# Designing a Helical Minibinder for an EthD Domain Protein

The target is an EthD domain-containing protein from an unclassified Azospirillum: MAIADEVPLSVGPEVTLLYCLRRLQHLSHEQFLAYWSTEHAQLVAEVGPRLGVIRYVQHHGVHMGAAFAMQASRGLAEPFDGIAAISFASWESLEKGNLDQESAAAQARLAADEARFIDHSRSSMIFAHNIRFPGLDVVG

The starting design is a minibinder of 63 residues: SEEKRKKAFAFNYLFAYIVKLLVYGEEDFEIAKEYAKKFKGVIFTDEEIKKIIKMGEEFLKEQ

Computed backbone of the complex, before any changes:
Amino acid sequence: MAIADEVPLSVGPEVTLLYCLRRLQHLSHEQFLAYWSTEHAQLVAEVGPRLGVIRYVQHHGVHMGAAFAMQASRGLAEPFDGIAAISFASWESLEKGNLDQESAAAQARLAADEARFIDHSRSSMIFAHNIRFPGLDVVG
Amino acid sequence: SEEKRKKAFAFNYLFAYIVKLLVYGEEDFEIAKEYAKKFKGVIFTDEEIKKIIKMGEEFLKEQ
């Protein structure tokens, strides 16, 4: 089945925030992943729904020799330690979830916790609409 | 109103930005003021920004 034979699947109005993260310099990659997937993930689970979050995925960077070689072959910028994929039902839902004092406190708690392990000055984010190409999916 | 909604949105992110600066030990009134300008159609006075900085300090004491 070729990609060209299938209509791409739009995820409707869903918006995904892709947060590309680099760790604070005093932390190892492993220390960063441990804090991120435990303490920080618990905070996201606690406050995320009130901010309109409907899905949360952490992509942990893999440090392997083949990966380093592949990255070097393109002269890429320094890789991130991980990428958080945070989804909202729509742009409107995202905006509505950010208009009151409880939302302000939730955002402040997240910002404070992020500053404990993330280097914001070397991190980046985009807001994206998603398109899937199911012709490449392995159907189980 | 739309103006009120814009300022509430801007406040939420300005407050979060100030809190993270405080955690980093990088808080500076001028840095906060410069960030506040990124919210088109919303104006924060110097007094409002100083008040938000104080709110951020109090917020962190309670954490």

The site runs from target Leu94 to His120. Its middle is a helical surface rich in alanine (Ala104, Ala105, Ala108, Ala111, Ala112 and Ala115), with a loop carrying Asn98, Leu99 and Asp100 at one end and His120 in a loop at the other. The binder lays its first helix along this surface and adds Phe59 from its third helix.

Every structure and outcome described here is computed, and none comes from a measurement. Each mutant is compared with its parent, the best design up to that point.

## Helix 1 along the target's alanine-rich face

The first mutant, Tyr13Asn + Tyr24Phe + Leu60Ala, scores far below the starting design. In the parent, binder Tyr13 lies against target Asn98 and hydrogen-bonds to it. Binder Tyr24 rests on target Ala115 and His120, bonding to the His120 side chain and to the backbone of Ile118 and His120, while Leu60 on helix 3 only grazes target Ala112. Phenylalanine lacks the tyrosine hydroxyl and asparagine has a shorter reach, so both ends of the site may be affected. The mutant has no reliably modelled placement, however, and the cause cannot be singled out.

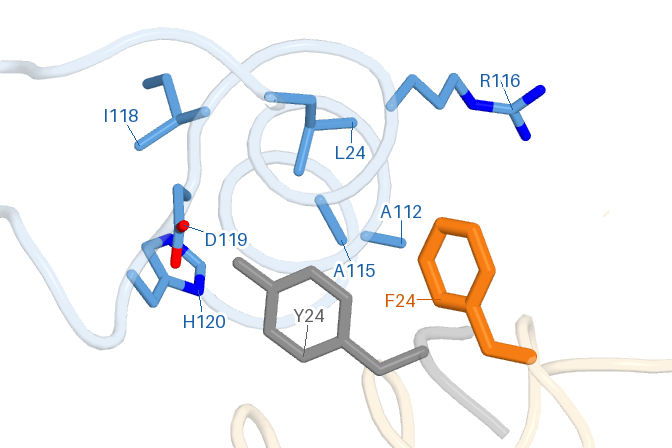
Tyr24Phe is shown near target Ala115, Ile118 and His120, with the old side chain in gray, the new one in orange and target residues in blue. These views use one predicted model apiece and draw its polar contacts as dashes; the text counts only contacts that most of the models share.

With Phe9Ile + Val19Arg + Leu60Val, predicted affinity falls sharply. The parent's Phe9 covers target Asn98 and Leu99, and its Val19 sits on target Ala108 and Ala112. No trustworthy complex emerges for the mutant. A long, charged arginine seems poorly matched to a patch of methyl groups, but losing the ring at position 9 or shortening the peripheral Leu60 could also contribute.

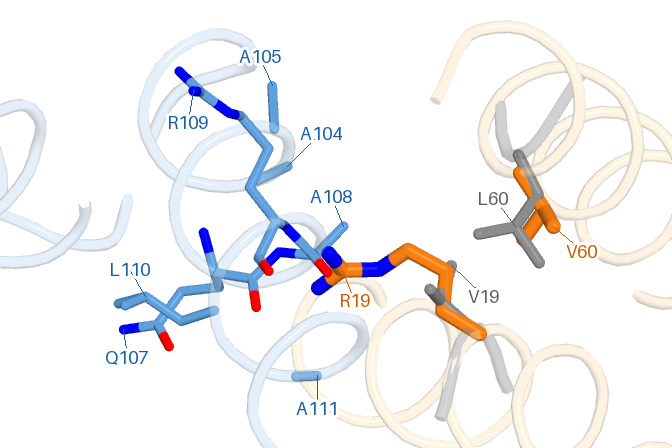
Val19Arg and Leu60Val are overlaid on the parent's pose, near target Ala108, Arg109 and Ala111.

Asn12Asp + Tyr24Phe is predicted to be very harmful. Binder Asn12, on helix 1, touches target Ala104 and hydrogen-bonds to the backbone of Asn98 and Asp100. Aspartate has nearly the same shape, but it cannot donate a hydrogen bond and would bring negative charge near target Asp100. The Tyr24 hydroxyl is removed as well, and the mutant's position is uncertain, so either substitution could be responsible.

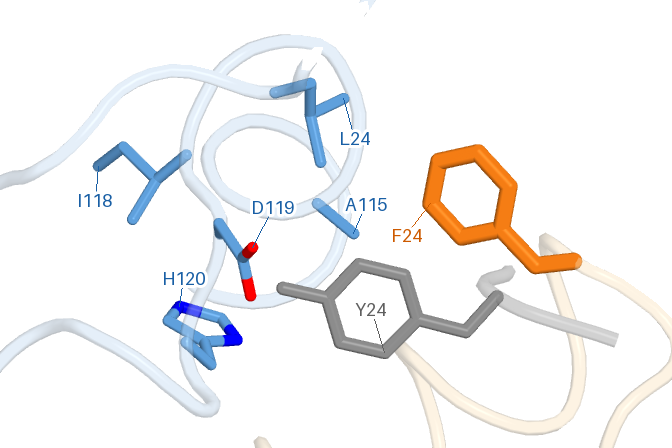
Tyr24Phe appears beside target Ile118, Asp119 and His120.

Arg5Met + Val19Met + Gln63Ala scores far below the parent. Binder Arg5, early in helix 1, merely brushes target Leu99, as the terminal Gln63 does target Arg109. Val19 is more closely engaged, which makes it the natural suspect: a long methionine may not fit where compact valine meets target Ala108 and Ala112. There is no dependable model of this complex to confirm that.

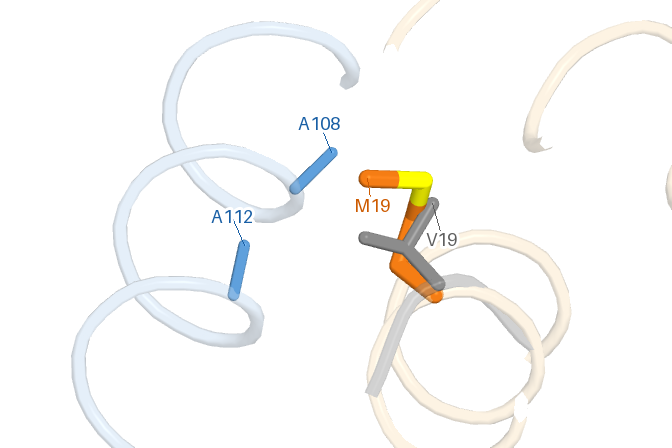
Val19Met is superimposed on the parent's pose, facing target Ala108 and Ala112.

Phe11Trp + Val23Ile brings a large fall in predicted affinity. On the parent's helix 1, Phe11 lies at the fringe of target Ala104, and Val23 nestles against target Ala112 and Ala115. Both substitutions keep a hydrophobic side chain but enlarge it, and the binder no longer docks convincingly. Crowding at either position is a plausible reason.

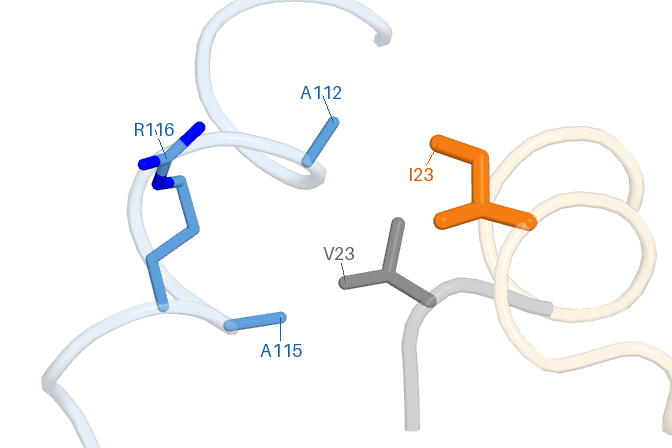
Val23Ile is drawn with target Ala112, Ala115 and Arg116.

The single substitution Ala16Leu is predicted to be strongly harmful. Binder Ala16 sits midway along helix 1, with its methyl group against target Gln107. Leucine alone is enough to leave the complex without a well-defined arrangement. The likely lesson is that the helices approach too closely here to admit a bulky side chain.

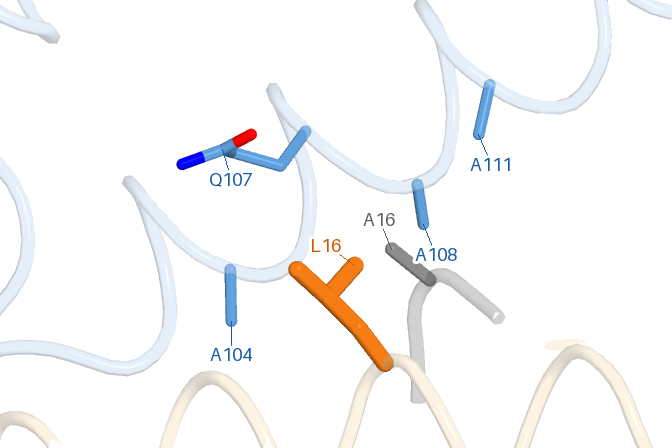
Ala16Leu is shown among target Ala104, Gln107, Ala108 and Ala111.

For Tyr13Asn + Phe59Gly, predicted affinity falls steeply. Besides giving up the ring that meets target Asn98, this mutant removes the side chain with which helix 3 covers target Ala105, Ala108 and Arg109. Glycine also tends to destabilize helices. Any of these effects might explain why no clear binding mode is found, and the starting design remains the parent.

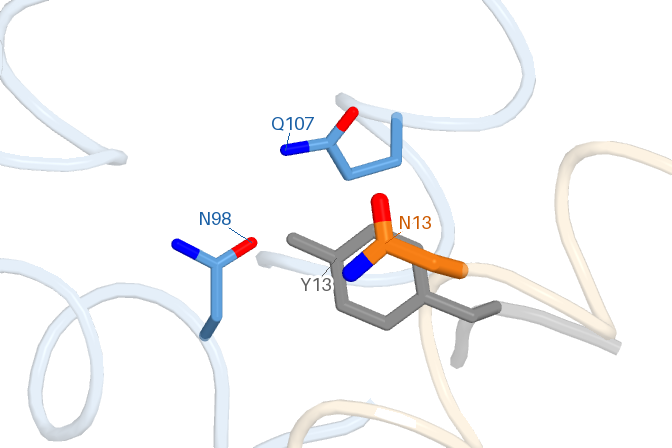
Tyr13Asn is seen next to target Asn98 and Gln107.

## The ends of the site: target His120 and the Asn98 loop

Lys20Met + Tyr24Lys scores above the parent. Binder Met20 lies on target Ala111 and His120 as lysine did, but without a charge, which may suit that partly nonpolar spot. Binder Lys24 keeps the contact with target Ala115 and a hydrogen bond to His120, although the tyrosine's backbone bonds are gone.

Contacts also shift farther along helix 1. Binder Ala8 now meets target Leu99, and Phe9 reaches target Leu94 and Glu95, while Asn12 loses its bond to the target Asp100 backbone and Val19 leaves target Ala112. The gain belongs to the pair of substitutions, and both are carried forward in the new parent.

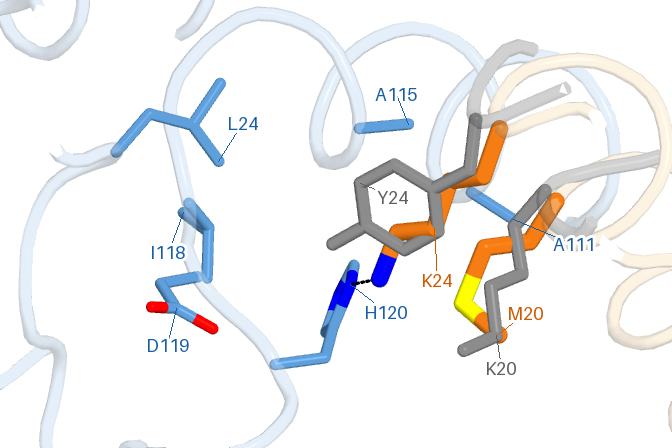
Lys20Met and Tyr24Lys are drawn with target Ala111, Ala115, Ile118 and His120.

Phe11Asn is predicted to be harmful. In this parent, binder Phe11 rests on target Ala104, whereas the smaller, polar asparagine makes no lasting contact. Its neighbour Asn12 regains the bond to the target Asp100 backbone but stops packing against Asn98. The ring probably provides useful nonpolar cover at the edge of the interface, and it is retained.

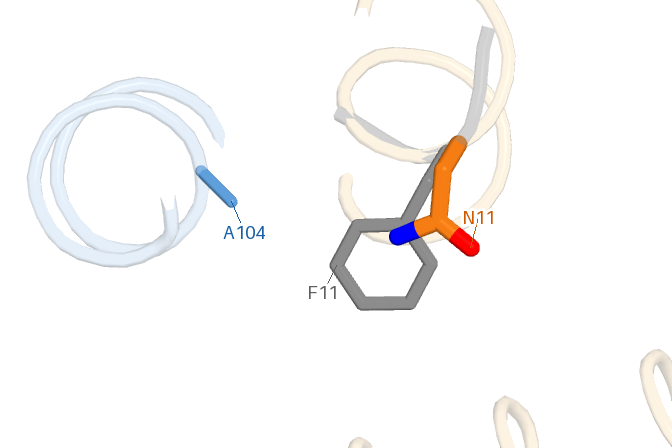
Phe11Asn is shown beside target Ala104.

With Lys24Ala, predicted affinity falls a long way. Lysine offers a hydrocarbon stem to target Ala115 and an amino group to His120, and alanine is probably too short to replace it. The mutant cannot be placed with confidence, so it is unclear whether reach, charge or hydrogen bonding matters most. Lys24 stays.

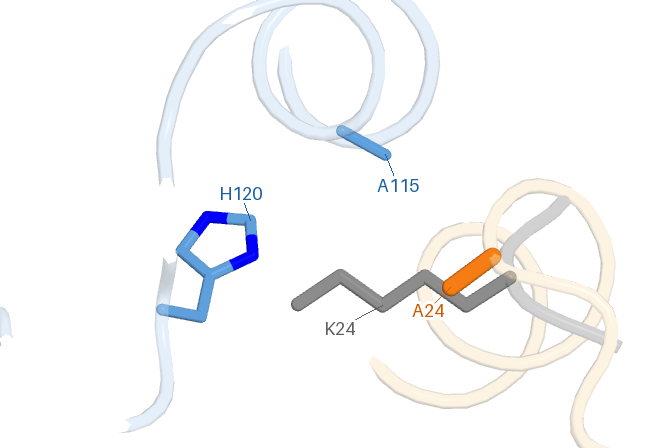
Lys24Ala appears with target Ala115 and His120.

Arg5Leu + Ala8Tyr scores far below the parent, in which binder Arg5 and Ala8 both lean on target Leu99. A leucine and an aromatic ring might look like good partners for that residue, yet the mutant settles into no reliable complex. Tyrosine may be too large for the space at position 8, or the binder may miss the arginine.

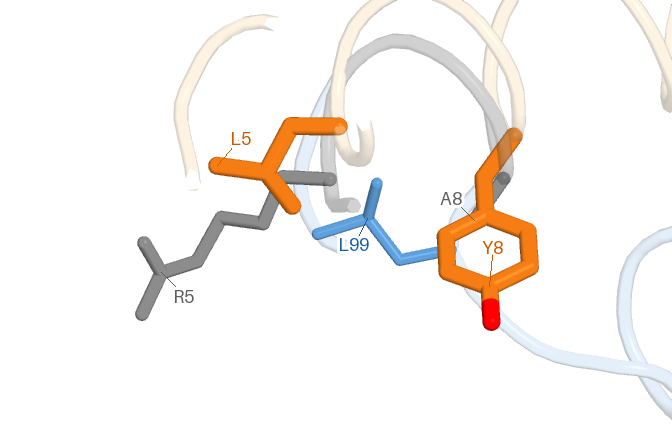
Arg5Leu and Ala8Tyr are pictured near target Leu99.

Predicted affinity falls with Phe9Glu + Gln63Glu. Binder Phe9 spreads over target Leu94, Glu95 and Asn98, whereas glutamate gives up that packing and puts a negative charge close to Glu95. Nearby, binder Ala8 and Phe11 lose their contacts with target Leu99 and Ala104, and Asn12 trades a hydrogen bond to target Ser103 for one to the Asp100 backbone. Position 63 only skims target Arg109 with either residue, so position 9 is the likelier cause.

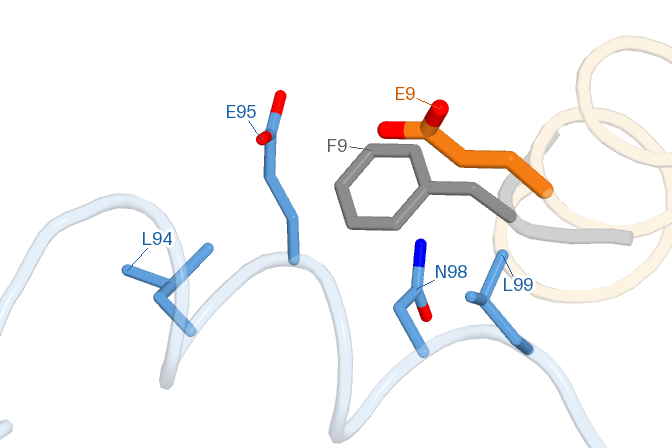
Phe9Glu is shown among target Leu94, Glu95, Asn98 and Leu99.

Ala8Leu + Ala16Leu is predicted to be severely harmful. These binder alanines face target Leu99 and Gln107 respectively, and enlarging both leaves the binder's placement unresolved. Ala16Leu was already very damaging in the starting design and could account for this result, so the mutant says little about leucine at position 8.

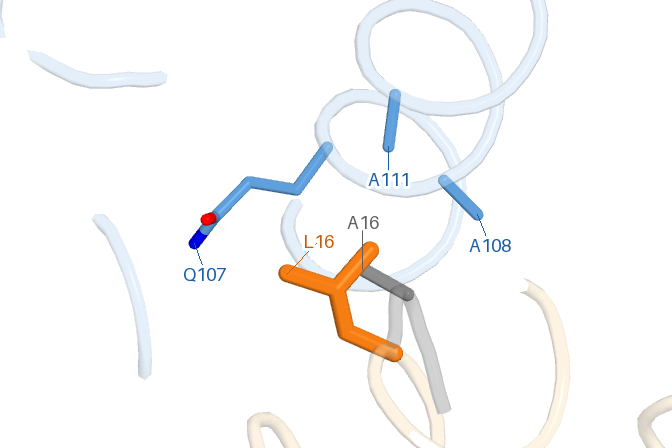
Ala16Leu is drawn opposite target Gln107, Ala108 and Ala111.

## Binder position 13 and the margins of the interface

With Glu3Lys + Tyr13Phe + Glu27Leu, predicted affinity rises greatly. In the parent, binder Tyr13 lies against target Asn98 and Gln107 and hydrogen-bonds to Gln107. Phenylalanine keeps the packing without the bond. Neither position 3 in helix 1 nor position 27 in the following loop contacts the target steadily, before or after. Binder Lys24 also loses its hydrogen bond to target His120, so that bond appears dispensable here.

The contacts do not explain the gain. Possible reasons include no longer having to strip water from a hydroxyl, or making the binder less negatively charged. All three substitutions pass into the new parent.

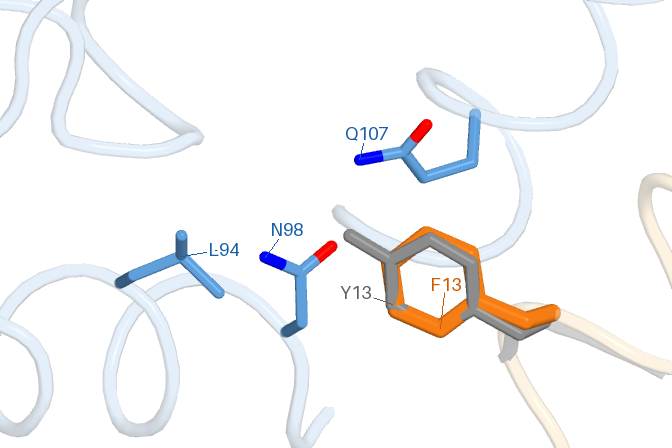
Tyr13Phe is seen with target Leu94, Asn98 and Gln107.

Ile31Lys is predicted to be helpful, and this mutant becomes the parent. Position 31 lies on binder helix 2, where neither isoleucine nor lysine keeps up any contact with the target. The effect is presumably indirect, perhaps through overall charge or a side chain better suited to solvent.

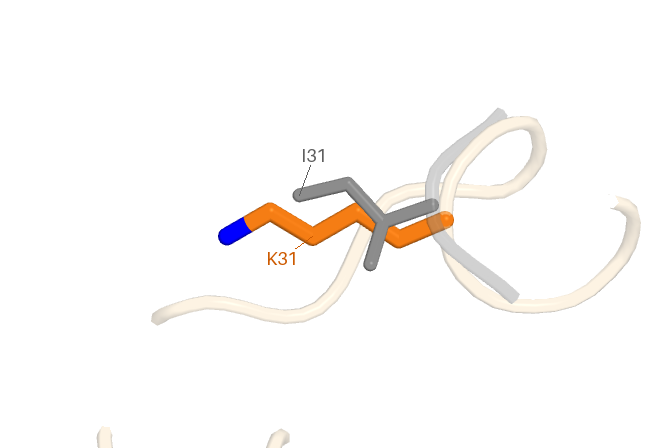
Ile31Lys is shown with no target residue near enough to be drawn.

Phe13Tyr + Gln63Thr scores below the parent and is not kept. Binder Tyr13 stays against target Asn98 and hydrogen-bonds to Gln107, but no longer packs against that glutamine. Thr63 loses the faint contact that the binder's last residue had with target Arg109. The result fits a preference for phenylalanine at position 13, though no mutant tests this alone. An added hydrogen bond evidently does not guarantee higher predicted affinity.

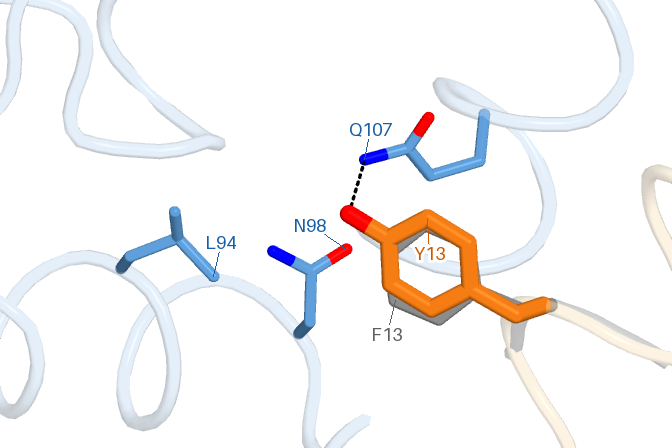
Phe13Tyr appears beside target Leu94, Asn98 and Gln107.

## The interface as a whole

The best design carries Glu3Lys + Tyr13Phe + Lys20Met + Tyr24Lys + Glu27Leu + Ile31Lys. It scores far above the start, and its interface is modelled with confidence.

Its sequence is: SEKKRKKAFAFNFLFAYIVMLLVKGELDFEKAKEYAKKFKGVIFTDEEIKKIIKMGEEFLKEQ

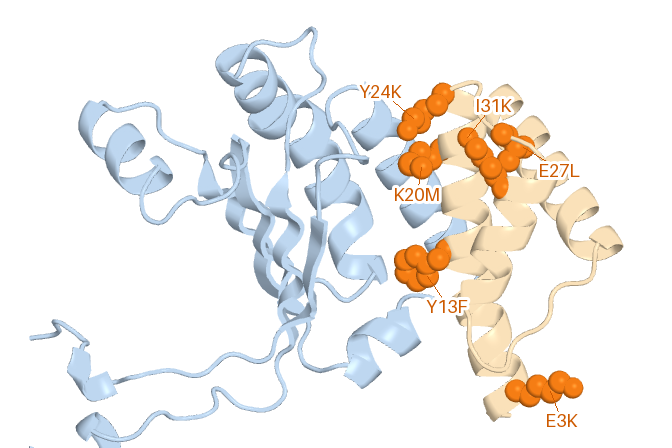
The whole final complex shows the target in pale blue and the binder in pale orange, with side chains that differ from the start as orange spheres.

The predictions favor a binder helix with compact side chains where it runs along the target helix: Ala16 against target Gln107, Val19 against Ala108 and Val23 against Ala112. Aromatic rings flank this strip. Binder Phe9 covers target Leu94, Glu95 and Asn98, Phe13 covers Asn98 and Gln107, Phe11 and Phe15 share Ala104, and Phe59 reaches Ala105, Ala108 and Arg109. Binder Asn12 supplies hydrogen bonds to target Asn98 and Ser103, and the small Ala8 meets Leu99. At the other end, the predictions favor long, flexible side chains, with Met20 on target Ala111 and His120 and Lys24 on Ala115. Away from the target, they prefer lysine to isoleucine at position 31.

The clearest things to avoid, each predicted to be harmful alone, are a bulky leucine at binder position 16, a short alanine at 24 and a polar asparagine at 11. Combined mutants argue more tentatively against larger residues at 8, 19 and 23, against acidic residues at 9 and 12 near target Glu95 and Asp100, and against removing the ring at 59.